# Binding an acidic helix on a tyrosine recombinase with a nanobody

## The site and the starting interface

This site poses a problem of charge. The target surface is a helix and nearby loops crowded with aspartate and glutamate, and a few greasy side chains sit between them. Acidic groups hold water tightly, so a binder has to repay them with well-matched partners while still finding something hydrophobic to rest on.

The target is a tyrosine recombinase from Enterobacteriaceae, possibly one domain of the full protein. Enzymes of this family cut and rejoin DNA through a catalytic tyrosine. The binder is a nanobody, a single antibody domain that makes contact mainly through three loops, CDR1, CDR2 and CDR3. All structures and binding effects given here were computed; none was measured.

Target sequence: MNRLLDIDINDPLAVRDRAMLEVMYGAGLRLSELVGLDIKHLDLESGEVWVMGKGSKERRLPIGRNAVAWIEHWLDLRDLFGSEDDALFLSKLGKRISARNVQKRFCRMGHQTRAE

Starting nanobody sequence: QVQLVESGGGSVQAGGSLRLSCAASGSTFSIRTYGWFRQAPGKEREGVAALRSRSGITYYADSVKGRFTVSLDNAKNTVYLQMNSLKPEDTALYYCAAASPYVVRVLTPENYDYWGQGTQVTVSA

Residues are numbered sequentially along each chain shown, not by an antibody scheme.

In the starting model, three binder arginines faced target acids: R32 (CDR1) formed a salt bridge with D76, R52 (CDR2) with D79, and R54 (CDR2) with E72, while R54 also lay against D76. I57 (CDR2) touched D79. In CDR3, Y102 covered I39, L75, R78 and D79 and hydrogen-bonded to D79. V104 sat against I39 and E84, and R105 hydrogen-bonded to the backbone of E84 and formed a salt bridge with D86.

Each round tested one or two edits on the best design so far, called the baseline.

## CDR2 along D76 and D79, with V104 in CDR3

Round 1 combined R54G + I57R, both in CDR2. Scored against the target, the variant showed a large predicted loss in affinity, so the starting design remained the baseline. Binder R54 had held E72 and D76, and G54 held neither with any constancy. R57 kept the contact with D79 and added L80, while R32 picked up a salt bridge with E72 and Y102 no longer packed against D79. The lost charge at 54 may have mattered, but the two edits were not separated.

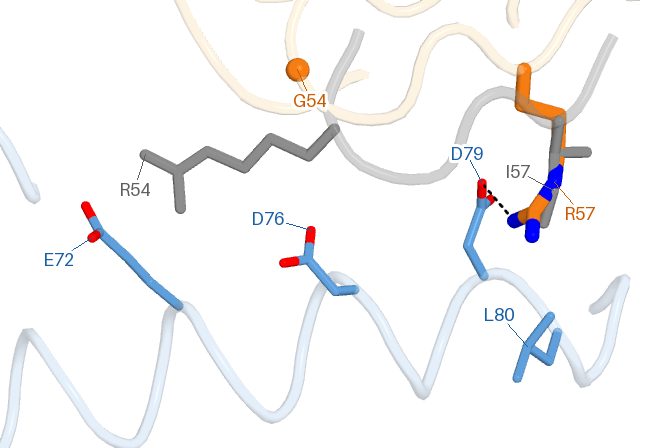
Close-up of R54G and I57R, with the old side chains in gray, the new ones in orange and target residues E72, D76, D79 and L80 in blue. The close-ups each come from a single predicted structure, whose polar contacts are dashed; some don't hold up in repeat predictions, and the text doesn't count them.

Round 2 combined I57M + V104I, one edit in CDR2 and one in CDR3. The variant's predicted affinity was lower than the baseline's, and the baseline stayed as it was. M57 still touched D79 and also reached L80, and I104 kept V104's contacts with I39 and E84. R32 gained a salt bridge with E72, whereas Y102 lost its packing on D79. Both edits swapped one hydrophobic side chain for another, and the contacts do not clearly explain the drop.

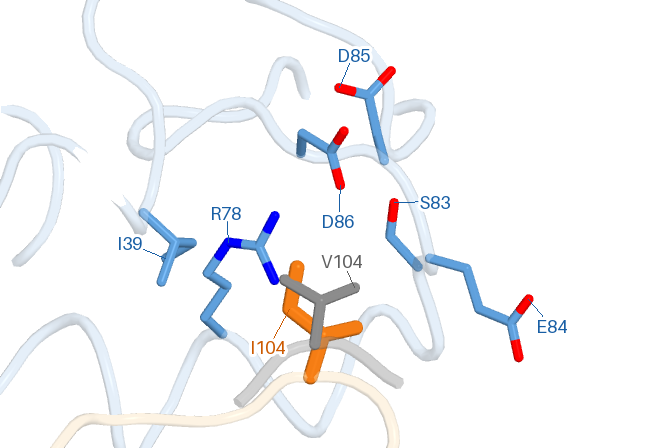
Close-up of V104I, with target residues I39, R78, S83, E84, D85 and D86.

Round 3 made a single edit, R52K in CDR2. The log entry for R52K: binder predicted to be tighter than the baseline. K52 therefore became part of the new baseline. Both side chains carry a positive charge, and K52 kept the packing and the salt bridge that R52 had made with D79. Around it, R54 formed a salt bridge with D76 and I57 reached L80. Those neighboring contacts may account for the gain, since the contacts at position 52 itself did not change.

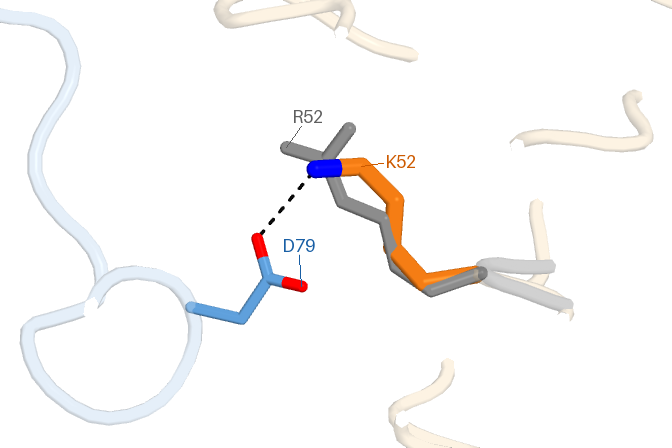
Close-up of R52K, with target residue D79.

## Charged and hydrophobic contacts across the three loops

Round 4 combined R32Y + R105G, in CDR1 and CDR3. With both edits, the complex was predicted to be much less stable, and the baseline was kept. R32 had formed a salt bridge with D76, while R105 had packed on E84, hydrogen-bonded to its backbone and paired with D86. The model offered no dependable placement for the variant, so its new contacts cannot be read. Two positive charges were removed from an acidic surface, which probably hurt, though the round does not show which one counted for more.

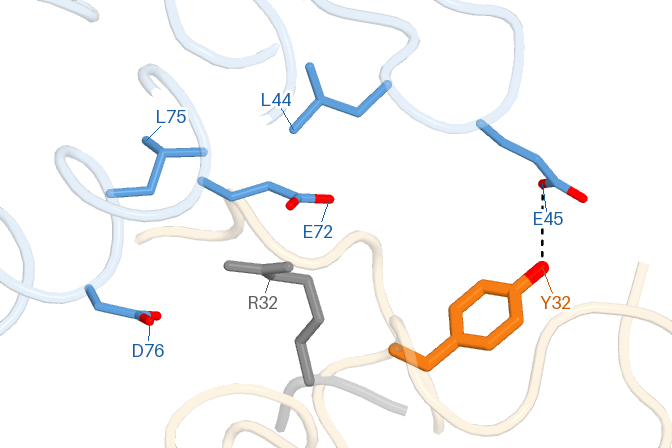
Close-up of R32Y, with target residues L44, E45, E72, L75 and D76.

Round 5 combined K52D + Y59I, both in CDR2. Swapped into the baseline, the pair was predicted to impair binding severely, and neither edit was carried forward. K52 had packed on D79 and formed a salt bridge with it, while Y59 had only grazed the same residue. The variant's pose was too uncertain to compare. An aspartate at 52 would put a negative charge near the target's own D79, so repulsion is a likely cause, but the share due to Y59I is unknown.

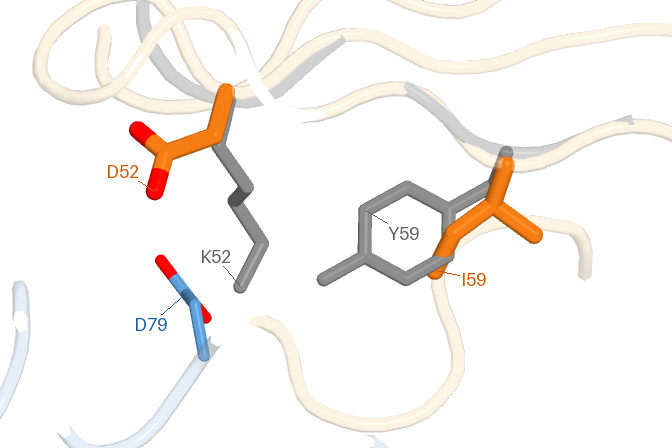
Close-up of K52D and Y59I laid onto the earlier design's pose, with target residue D79.

Round 6 made one edit, V104Q in CDR3. V104Q probably impairs binding, and by a large margin in the prediction, so V104 stayed. This valine had rested against I39, a hydrophobic target residue, and against E84. No trustworthy arrangement was found for Q104. Glutamine is polar, and burying it against I39 without a recorded partner would plausibly cost more than it returned.

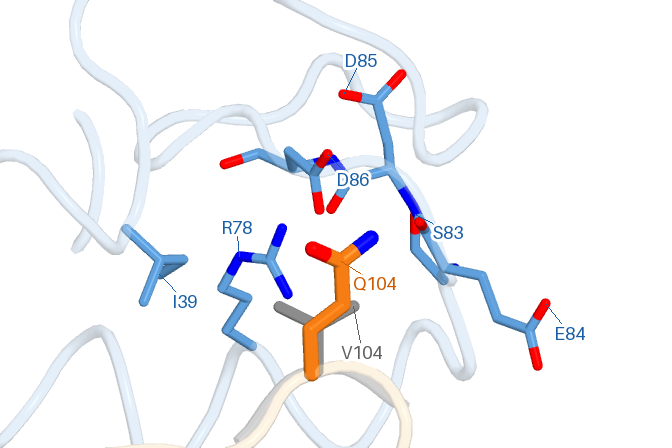
Close-up of V104Q laid onto the earlier design's pose, with target residues I39, R78, S83, E84, D85 and D86.

Round 7 combined R54L + R105Y, in CDR2 and CDR3. Scored against the target, the variant showed a large predicted loss in affinity, and the baseline did not move. R54 had packed on D76 and formed a salt bridge with it; R105 had held E84 and D86. Where the replacements would settle was unclear from the model. Neither leucine nor tyrosine can supply the positive charge that was lost, which fits the result without dividing the blame.

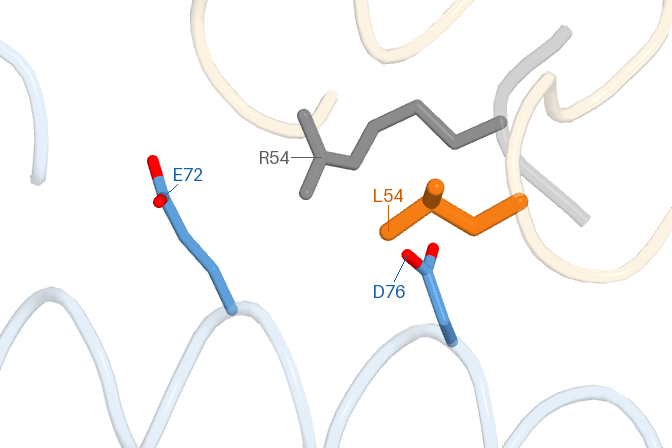
Close-up of R54L, with target residues E72 and D76.

## CDR3 against I39, D79 and E84

Round 8 made one edit, Y102F in CDR3. The variant's predicted affinity was far lower than the baseline's, so Y102 was retained. Y102 had covered I39, L75, R78 and D79 and had also hydrogen-bonded to D79. Phenylalanine keeps the aromatic ring but lacks the hydroxyl group. Losing that polar group with nothing added in exchange is the likely cost, although the variant's own contacts could not be placed with confidence.

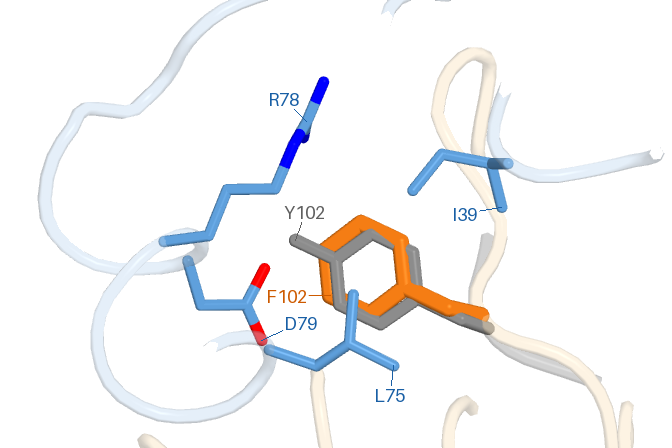
Close-up of Y102F, with target residues I39, L75, R78 and D79.

Round 9 made one edit, R105A in CDR3. The log entry for R105A: binder predicted to be much looser than the baseline. R105 was kept. It had packed on E84, hydrogen-bonded to that residue's backbone and formed a salt bridge with D86. Alanine is small and uncharged, so it could not replace the salt bridge. The model did not settle on a pose, but this single edit points to R105 itself as important.

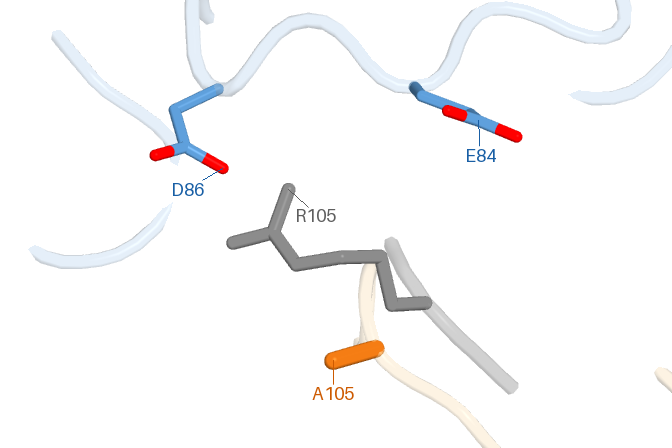
Close-up of R105A, with target residues E84 and D86.

## CDR2 positions facing D76

Round 10 made one edit, R54A in CDR2. With R54A in place, the complex was predicted to be less stable, a plain loss rather than a large one, and the baseline was unchanged. R54 had packed on D76 and paired with its charge. A54 hardly made contact with D76. The short, neutral side chain probably gave up the charge pairing.

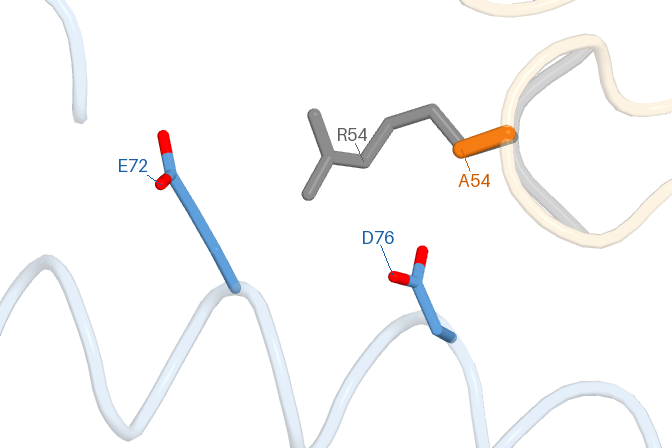
Close-up of R54A, with target residues E72 and D76.

Round 11 combined K52R + S55N, both in CDR2. Swapped into the baseline, the pair was predicted to boost binding, and both edits were carried forward. R52 repeated K52's packing and salt bridge with D79. S55 had hydrogen-bonded to D79; N55 kept that bond, added one to the backbone of D76 and packed on D76 as well. R54 gained a salt bridge with E72, while Y102 lost its packing on R78. The larger polar side chain at 55 is a plausible source of the gain, but K52R came with it, so the credit remains open.

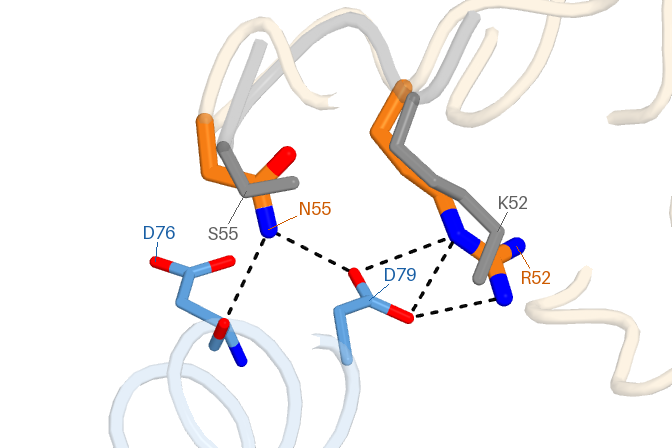
Close-up of K52R and S55N, with target residues D76 and D79.

## CDR1 at E72, with positions 55, 57 and 102

Round 12 made one edit, R32Y in CDR1, this time without a companion. R32Y probably impairs binding, with a large predicted loss, and R32 stayed in the baseline. In the current model R32 formed its salt bridge with E72 rather than D76. Tyrosine is neutral and could not replace that pairing. The variant's position remained unresolved, yet the result ties a heavy cost to this residue alone.

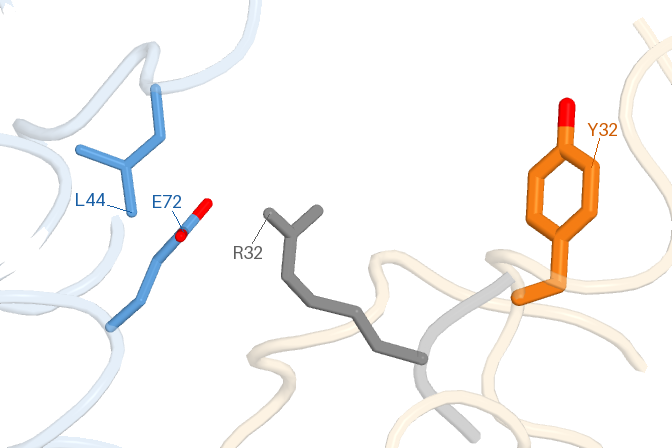
Close-up of R32Y, with target residues L44 and E72.

Round 13 combined S30I + N55K, in CDR1 and CDR2. Scored against the target, the variant showed a large predicted loss in affinity, and the baseline was left alone. S30 had come only marginally close to E45, and I30 had no lasting contact. N55 had hydrogen-bonded to D79 and to the backbone of D76; K55 only packed on D76. I57 also lost its contact with L80. Lysine brought a positive charge, but no salt bridge appeared to offset the missing hydrogen bonds, a likely reason for the drop.

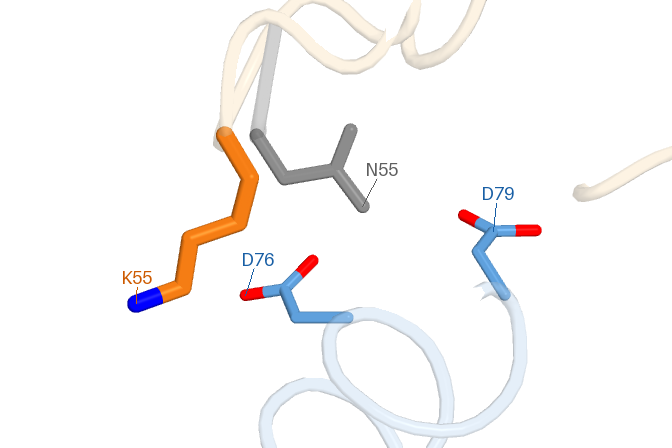
Close-up of N55K, with target residues D76 and D79.

Round 14 combined I57D + Y102D, in CDR2 and CDR3. The variant's predicted affinity was far lower than the baseline's, and neither edit was kept. I57 had touched D79 and L80, while Y102 had covered I39, L75 and D79 and hydrogen-bonded to D79. No firm pose emerged for the variant. Two new negative charges near D79 would be expected to repel it, and hydrophobic cover was lost too, but the edits cannot be told apart.

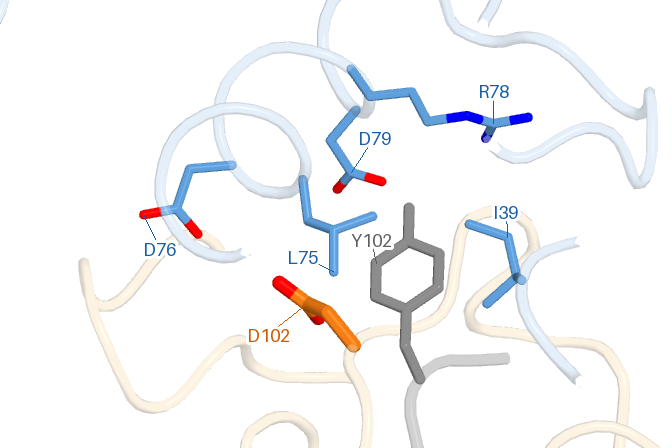
Close-up of Y102D, with target residues I39, L75, D76, R78 and D79.

Round 15 made one edit, Y102W in CDR3. The log entry for Y102W: binder predicted to be tighter than the baseline. W102 was carried forward. It kept Y102's packing on I39 and L75 and added R78, but gave up both the packing and the hydrogen bond to D79. Nearby, Y59 began to pack on D79, while I57 lost L80. Tryptophan's larger aromatic surface may have more than repaid the lost hydrogen bond, something the smaller change to phenylalanine could not do.

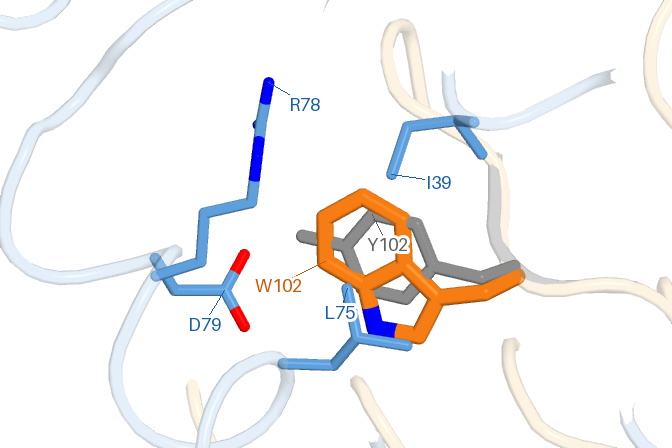
Close-up of Y102W, with target residues I39, L75, R78 and D79.

## CDR1 and CDR2 along E72, D76 and D79

Round 16 made one edit, R32L in CDR1. With R32L in place, the complex was predicted to be much less stable, and R32 was retained. R32 had packed on L44 and formed a salt bridge with E72. Leucine could in principle suit L44, but it has no charge to offer E72, and that is the probable weakness. The model gave no clear view of where L32 would go.

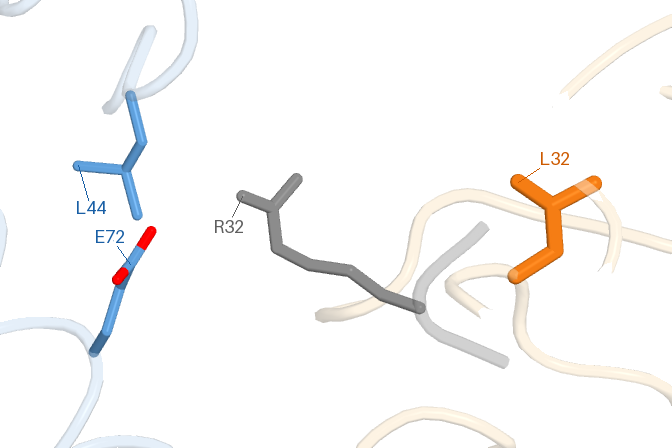
Close-up of R32L, with target residues L44 and E72.

Round 17 made one edit, R54D in CDR2. Swapped into the baseline, R54D was predicted to impair binding severely, and the baseline stood. R54 had by now packed on both E72 and D76 and formed salt bridges with both. Aspartate reverses the charge, so attraction to those two acids would likely turn into repulsion. The variant's contacts could not be assigned reliably.

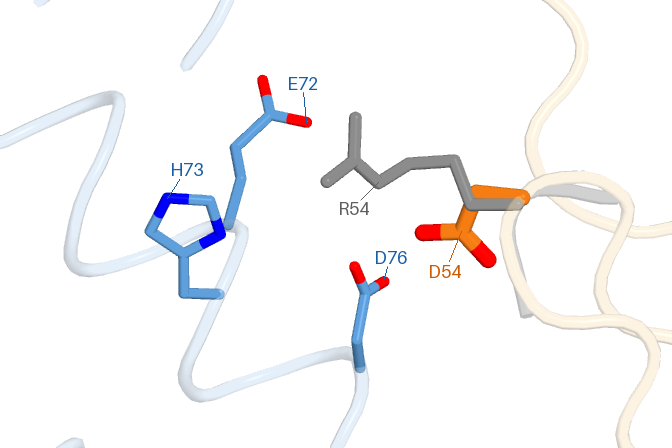
Close-up of R54D laid onto the earlier design's pose, with target residues E72, H73 and D76.

Round 18 made one edit, N55Y in CDR2. N55Y probably impairs binding, again with a large predicted loss, and N55 was kept. Y55 still packed on D76 but lost both of N55's hydrogen bonds, to D79 and to the backbone of D76. R54 no longer packed on E72, nor Y59 on D79. The bulkier side chain may have disturbed its neighbors as well as losing its own polar contacts.

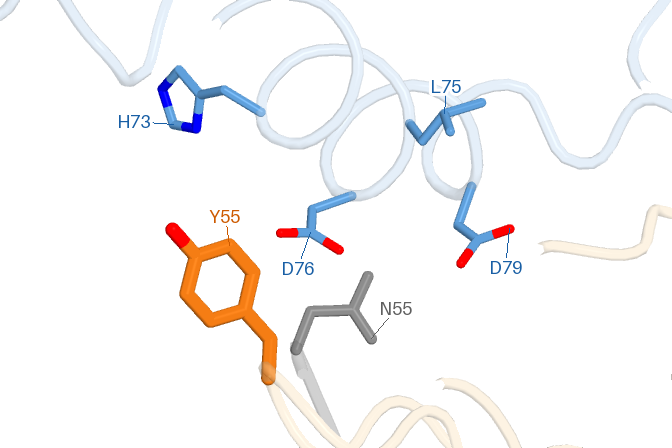
Close-up of N55Y, with target residues H73, L75, D76 and D79.

## The resulting interface

The best design overall was the one reached with Y102W. It differs from the starting nanobody by S55N and Y102W, because R52K was later reversed by K52R. Its predicted binding was far better than the start's, and its interface was modelled with confidence.

Final nanobody sequence: QVQLVESGGGSVQAGGSLRLSCAASGSTFSIRTYGWFRQAPGKEREGVAALRSRNGITYYADSVKGRFTVSLDNAKNTVYLQMNSLKPEDTALYYCAAASPWVVRVLTPENYDYWGQGTQVTVSA

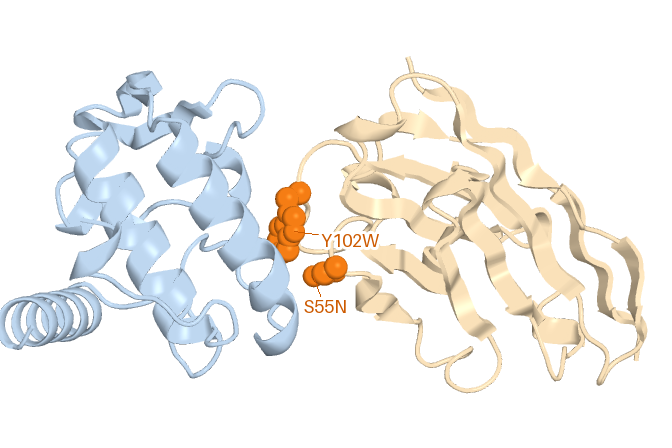
The whole final complex, with the target in pale blue, the binder in pale orange and the side chains that differ from the start as orange spheres.

## What this target wants from a binder

The predictions favor arginine at binder positions 32, 54 and 105, where it can answer E72, D76 and D86 on the target. Single edits support each one: R32Y, R32L, R105A and R54D were all predicted to be far worse, and R54A plainly worse. Position 52 also appears to want a positive charge opposite D79. Lysine beat arginine there in one setting, but arginine returned alongside S55N in a better design, so the choice between them is unsettled.

At 55, a compact polar side chain that can hydrogen-bond around D76 and D79 looks best. Asparagine was predicted to be much better than tyrosine, and its advantage over serine and lysine is likely but was seen only in paired edits.

The hydrophobic part of the interface rests on 102 and 104. Position 102 favors a large aromatic residue over I39 and L75, with tryptophan ahead of tyrosine and phenylalanine well behind tyrosine. Position 104 favors valine against I39; glutamine was predicted to be far worse, and isoleucine was tried only with I57M. Keeping I57 and Y59 is sensible, but every edit there came with another, so the evidence is weaker.

The main thing to avoid is placing acids opposite this acidic helix, as the R54D result suggests most directly. Neutral replacements for the key arginines also look costly, even when they offer more hydrophobic surface. Finally, matching charge is not enough by itself: N55K carried a favorable charge, yet in its paired round the hydrogen bonds disappeared and predicted binding fell sharply.